The target is a glutaredoxin domain-containing protein from Bacillota: MLEVYIKEGCPYCEKQLEVFKRKNLEYKLYNVSVDPEALKRAREEYKADKVPVVVEDGAVKNIGFGGGG

The starting design is an 85-residue minibinder: SSFSEDIEEEARELRELAKRGEADVEDAYFVGMMMMMMGKERGREGQEVFEAVAENNPEEAREKKEELEEMLREIEENGGMSEEI

The site spans a target helix carrying Lys15, Val19, Arg22 and Lys23, a glycine-rich loop around Phe65, and a patch around Lys7 and Val51. The binder's helices cover the target helix and part of the loop, while its tail makes backbone hydrogen bonds to target Phe65, Val51 and Asp49. All structures and outcomes here are computed, and none has been measured in an experiment.

Each step mutates the binder's parent sequence, the best design so far, and mutations carry forward only when the prediction improves.

Q: What does Phe3→Trp do?

A: The modelled interface holds about level. In the binder's first helix, phenylalanine rests against target Lys23 and Leu25. The larger tryptophan keeps only Leu25, so its extra surface finds no new partner.

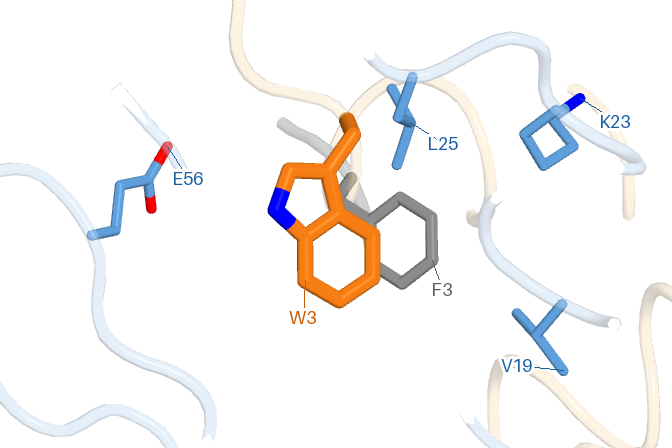
Phe3→Trp near target Lys23 and Leu25, with the old side chain gray, the new one orange and target residues blue. Each close-up shows one of several predicted models, with close polar atoms joined by dashes; the text counts only contacts that most of the models share.

Q: How does Met37→Ala fare?

A: Predicted binding is essentially unchanged. This second-helix position gives up target Gln16 and Val19 but keeps Phe65 and a backbone hydrogen bond to Gly66, suggesting that the long side chain is dispensable here.

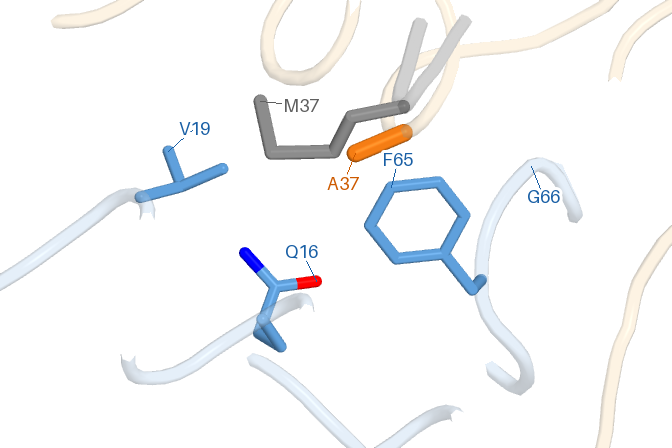
Met37→Ala with target Gln16, Val19, Phe65 and Gly66.

Q: What about Met37→Ala/Glu83→Phe?

A: The predicted effect is neutral. Ala37 sheds the same contacts as before. In the tail, Phe83 replaces a salt bridge to target Lys7 with packing and loses Tyr12, while the backbone bond to Val51 survives.

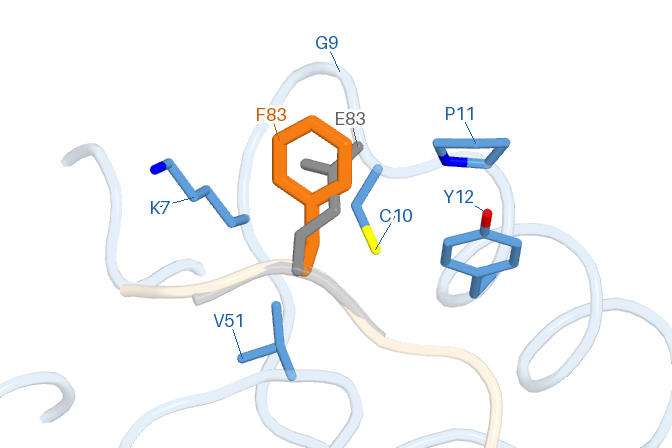
Glu83→Phe with target Lys7, Cys10, Tyr12 and Val51.

Q: What comes of Glu26→Ala/Met81→Val?

A: The pair roughly ties in the prediction. Binder Glu26 only grazes target Arg22, so it has little to lose. Valine, still hydrophobic, preserves methionine's contacts with target Tyr12 and Phe65.

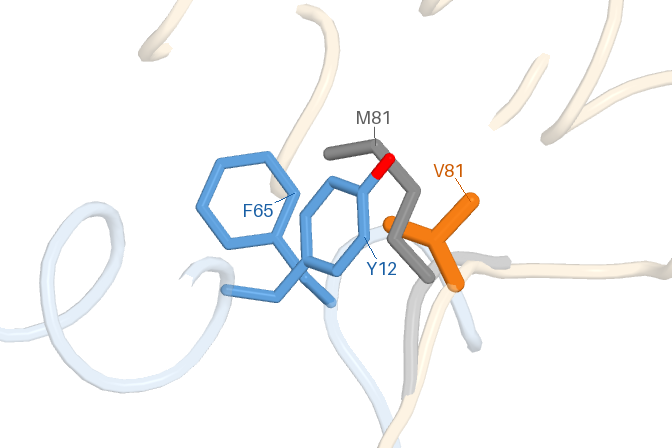
Met81→Val beside target Tyr12 and Phe65.

Q: How does Phe30→Tyr/Met34→Ala compare?

A: It is about as good a predicted binder as the parent sequence. Either ring at binder position 30 lies against target Arg22. Ala34 loses Lys23 and most of its contact with Val19, but binder Met33 picks up target Val19, which may compensate.

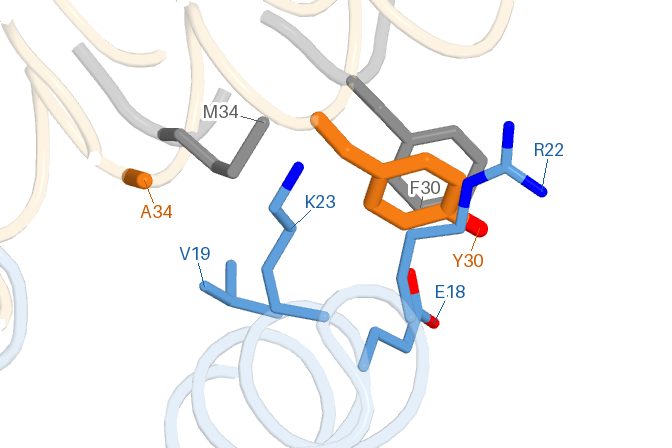
Phe30→Tyr/Met34→Ala with target Glu18, Val19, Arg22 and Lys23.

Q: What happens with Phe30→Tyr/Gly80→Ser?

A: The modelled interface improves, and this becomes the parent sequence. Tyr30, with its added hydroxyl, now hydrogen-bonds to target Glu18 while staying against Arg22. In the binder's tail, Ser80 settles onto target Gly64. Either mutation could be responsible.

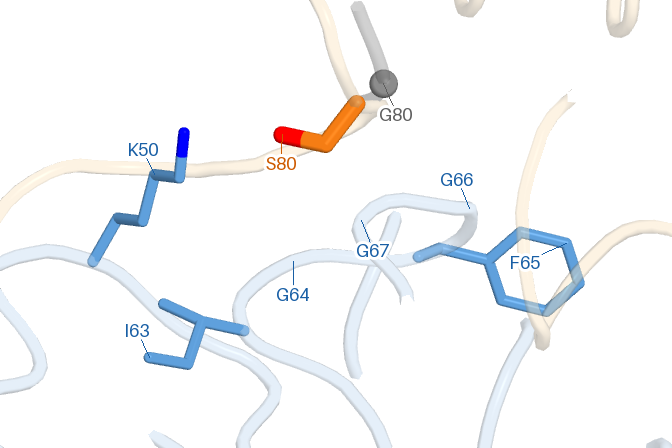
Gly80→Ser near target Lys50, Gly64 and Phe65.

Q: What does Met36→Phe/Glu67→Asp do?

A: It is predicted to diminish binding. Phe36 remains at the fringe of target Phe65 and Gly66, and the shorter Asp67, in the fourth helix, loses the salt bridge to target Lys15. Binder Met37 also loses its backbone bond to target Gly66. Both losses plausibly matter.

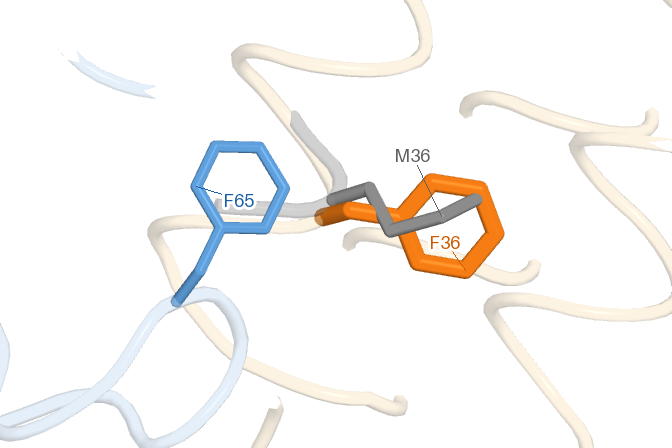
Met36→Phe beside target Phe65.

Q: And Met36→Leu?

A: This comes out ahead in the prediction and is kept. Leucine sits against target Phe65, which methionine only brushes, so a compact, branched side chain seems to suit that ring. Elsewhere, binder Tyr29 gains a hydrogen bond to target Lys15.

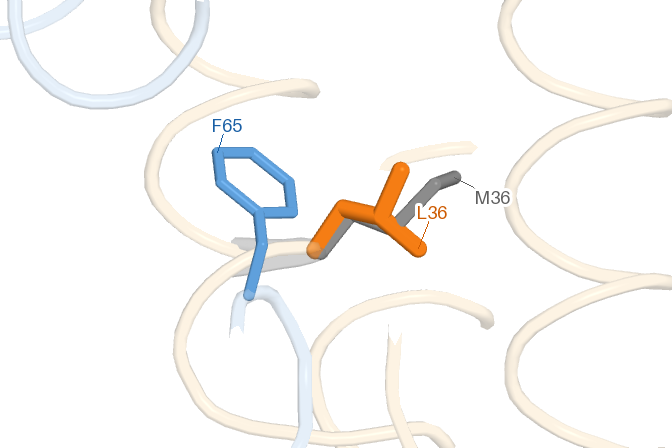
Met36→Leu beside target Phe65.

Q: How does Met37→Thr/Ser80→Tyr fare?

A: The predicted effect is negative. Thr37 exchanges target Phe20 for Gln16, while Tyr80 replaces a hydrogen bond to target Lys50 with packing. A bulky ring may fit poorly beside the target loop, though threonine is also a weak helix former.

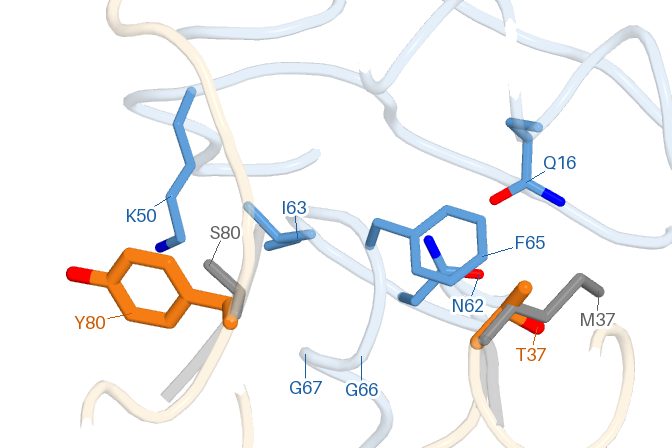
Met37→Thr/Ser80→Tyr with target Gln16, Lys50 and Phe65.

Q: What comes of Ser4→Gln/Ser80→Ala?

A: The result is a better predicted binder, and both mutations carry forward. Binder position 4 hardly reaches target Lys61 either way. Ala80 keeps target Gly64 but drops the hydrogen bond to Lys50, which appears unnecessary. Binder Met37 gains target Gln16, yet the contacts offer no clear explanation.

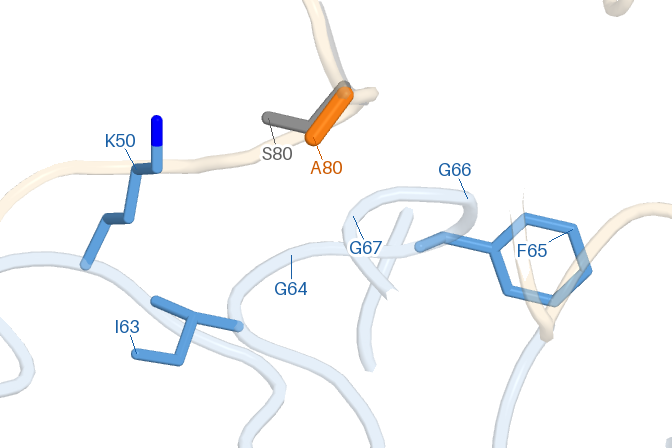
Ser80→Ala near target Lys50 and Gly64.

Q: What about Tyr30→Phe/Met81→Ala?

A: The modelled interface deteriorates. Without its hydroxyl, binder residue 30 loses the hydrogen bond to target Glu18, a plausible cause. Ala81 retains target Tyr12 and Phe65, although its smaller surface could also contribute.

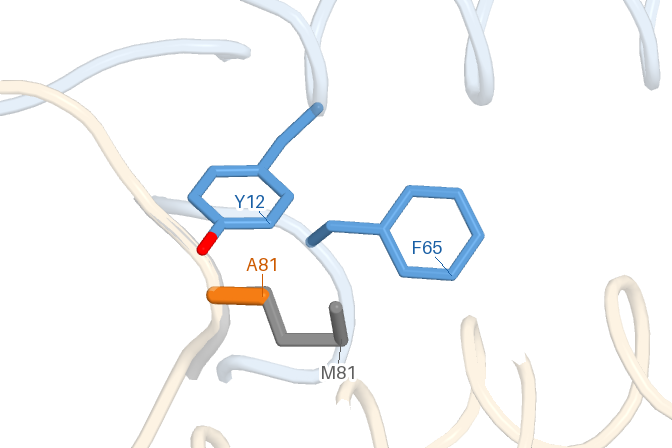
Met81→Ala beside target Tyr12 and Phe65.

Q: What does Met37→Ala do in the current parent sequence?

A: The prediction again hardly moves. Contacts with target Gln16 and Phe20 disappear, while Phe65 and the backbone bond to Gly66 remain. Binder Phe3 picks up target Phe20, perhaps covering the loss.

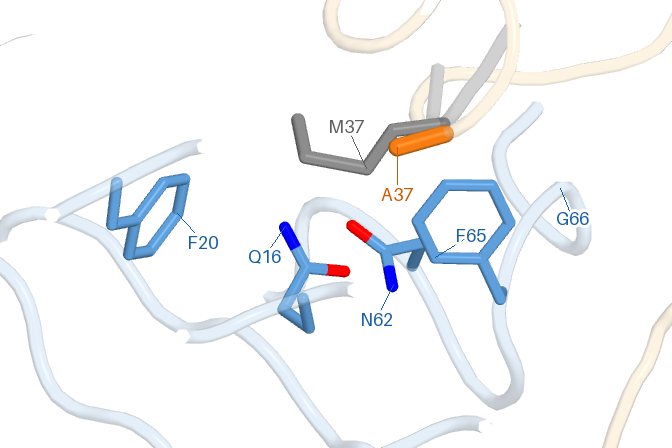
Met37→Ala with target Gln16, Phe20, Phe65 and Gly66.

Q: How does Phe3→Trp/Met33→Leu compare?

A: It is predicted to boost binding and becomes the parent sequence. Trp3, whose ring has an NH donor, hydrogen-bonds to target Glu56 and keeps Leu25, giving up Leu2 and Lys61. Leu33 holds target Val19 and trades Phe65 for Lys15. Tryptophan alone is neutral in the starting design, so the gain may depend on leucine or on the intervening mutations.

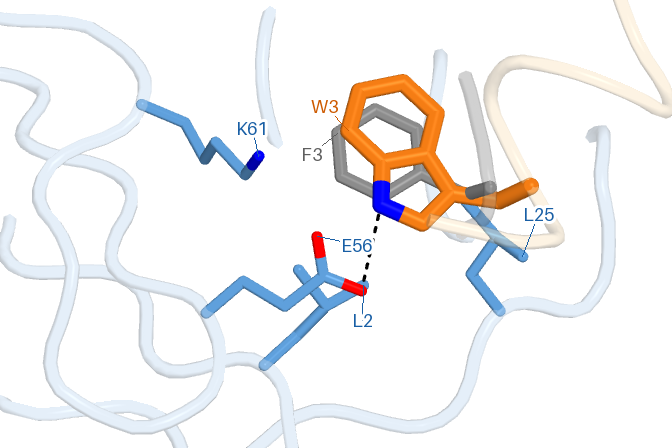
Phe3→Trp with target Leu2, Leu25, Glu56 and Lys61.

Q: What happens with Glu83→Phe alone?

A: Predicted binding stays about the same. The ring spreads across target Lys7, Gly9, Cys10, Pro11 and Tyr12, and the backbone bond to Val51 persists. Broader packing may offset the lost salt bridge to Lys7.

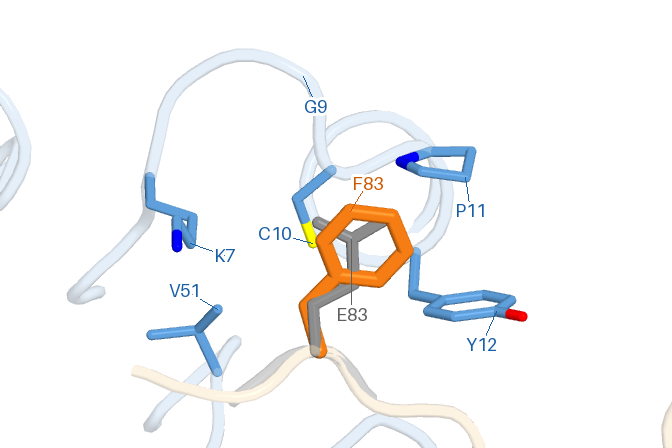
Glu83→Phe with target Lys7, Gly9, Cys10, Pro11 and Tyr12.

Q: And Met34→Gly/Glu74→Asp?

A: This comes out far behind in the prediction. Binder Met34 covers target Val19, Phe20 and Lys23, whereas glycine merely skims Val19 and can destabilize a helix. Binder Trp3 also loses target Leu25 and Glu56. Neither acid at binder position 74 makes a lasting contact, so glycine is the likelier cause.

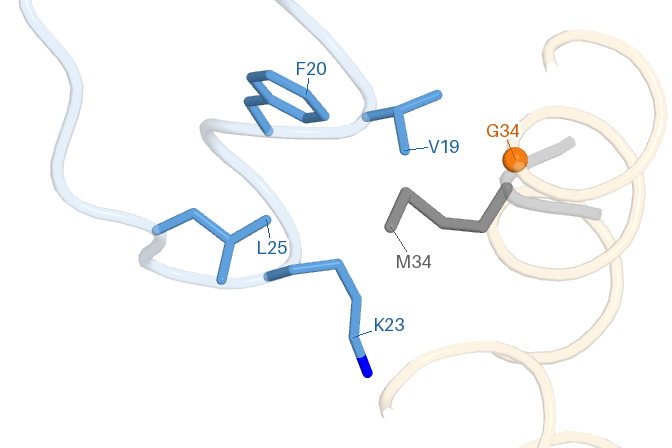
Met34→Gly with target Val19, Phe20 and Lys23.

Q: How does Met37→Ala/Glu84→Ser fare?

A: The predicted effect is strongly negative. Ala37 again loses target Gln16 and Phe20, Ser84 keeps the backbone bond to target Lys7, and binder Trp3 loses its bond to target Glu56. Alanine's earlier neutrality points toward the missing tail charge or the combination, but the parent sequence has also changed, and the contacts do not settle it.

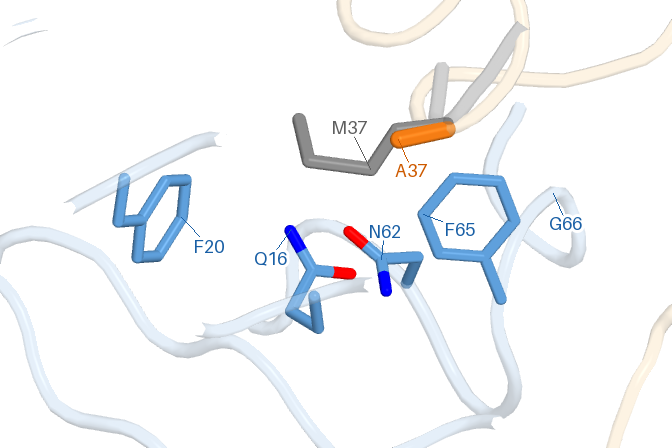
Met37→Ala near target Gln16, Phe20 and Phe65.

Q: What does Tyr30→Glu/Ser82→Lys do?

A: It makes a much poorer predicted binder. Glu30 forms a salt bridge with target Arg22 but abandons Glu18, and binder Asp27 loses its own bridge to that arginine. Lys82 stays against target Lys50. Each mutation brings a charge near a like charge on the target, so repulsion may contribute.

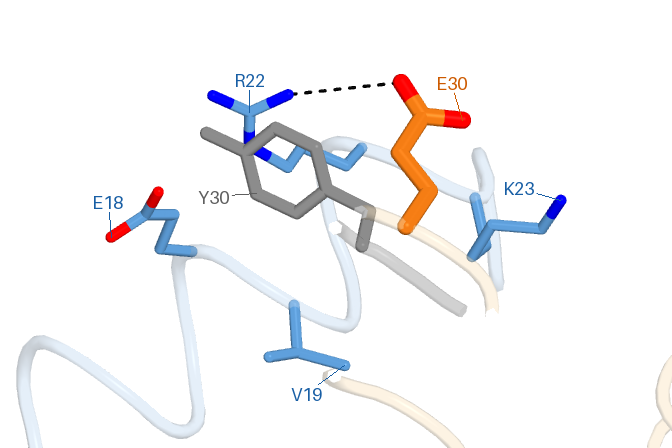
Tyr30→Glu with target Glu18 and Arg22.

Q: What comes of Val31→Glu/Gly79→Ser?

A: The modelled interface deteriorates sharply, and the contacts do not explain why. Binder position 31 loses only a glancing touch on target Lys23, and position 79 stays marginal to target Gly66 and Gly67. The new charge might disturb the binder's fold, or its loop might need glycine's flexibility.

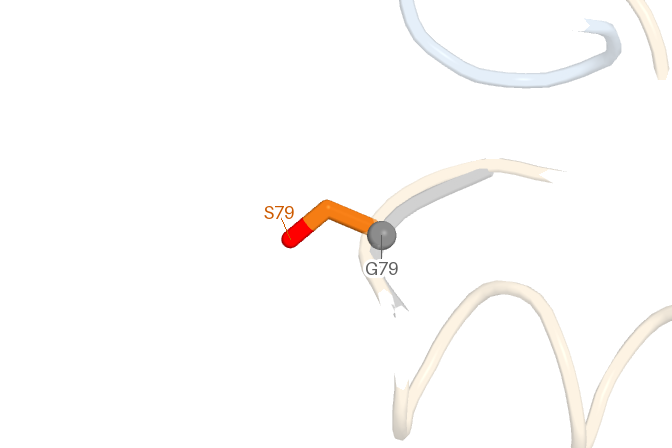
Gly79→Ser, with no target residue near enough to be drawn.

Q: What about Ala80→Tyr?

A: It is predicted to diminish binding greatly. Tyrosine keeps target Gly64 and adds Lys50, while binder Met34 loses target Phe20. The mutation acts alone here, suggesting that bulk at this position shifts how the binder sits, despite the added contact.

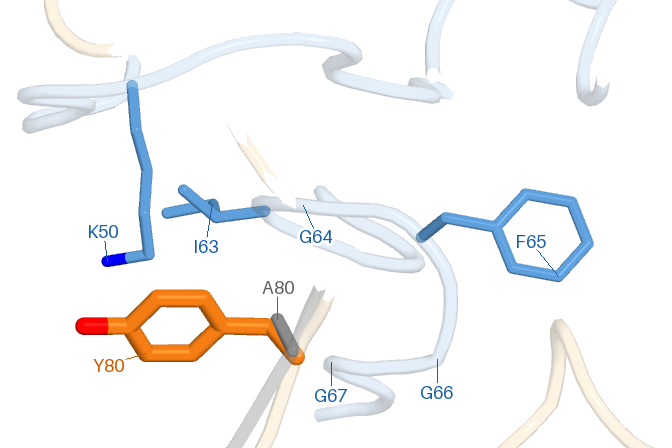
Ala80→Tyr near target Lys50, Gly64 and Phe65.

The best design overall carries Phe3→Trp/Ser4→Gln/Phe30→Tyr/Met33→Leu/Met36→Leu/Gly80→Ala. It is a far better predicted binder than the start, with a confidently modelled interface.

Its sequence is: SSWQEDIEEEARELRELAKRGEADVEDAYYVGLMMLMMGKERGREGQEVFEAVAENNPEEAREKKEELEEMLREIEENGAMSEEI

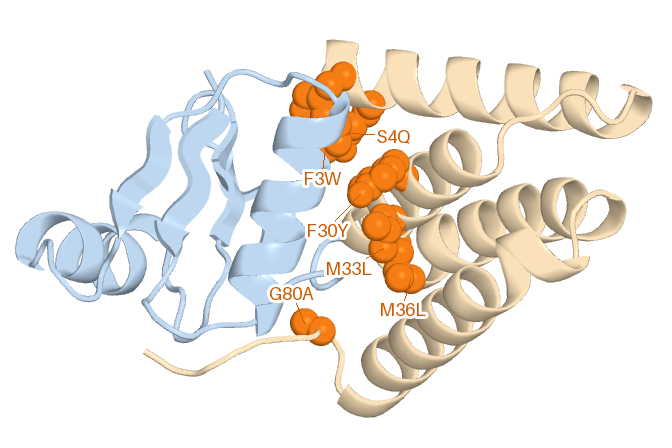
The final complex, with the target pale blue, the binder pale orange and side chains that differ from the start as orange spheres.

Against this target, the predictions favor a hydrophobic face on the binder's second helix, with Leu33 and Met34 over target Val19 and Leu36 against target Phe65. Leu36 is the only gain traced to a single mutation. Around that face, the favored design places polar partners: binder Tyr30 for target Glu18, Trp3 for target Glu56, and acids at 10, 27 and 67 for target Lys23, Arg22 and Lys15.

In the tail, the predictions favor a small residue at binder position 80 and retain backbone bonds from 81, 83, 84 and 85. Side chains have some latitude, with valine tolerated at 81 and phenylalanine at 83, as is alanine alone at 37 in the helix. The clearest thing to avoid is tyrosine at 80. Paired mutations also cast doubt on glycine at 34, glutamate at 30 or 31, a shorter acid at 67, lysine at 82, and serine at 79 or 84.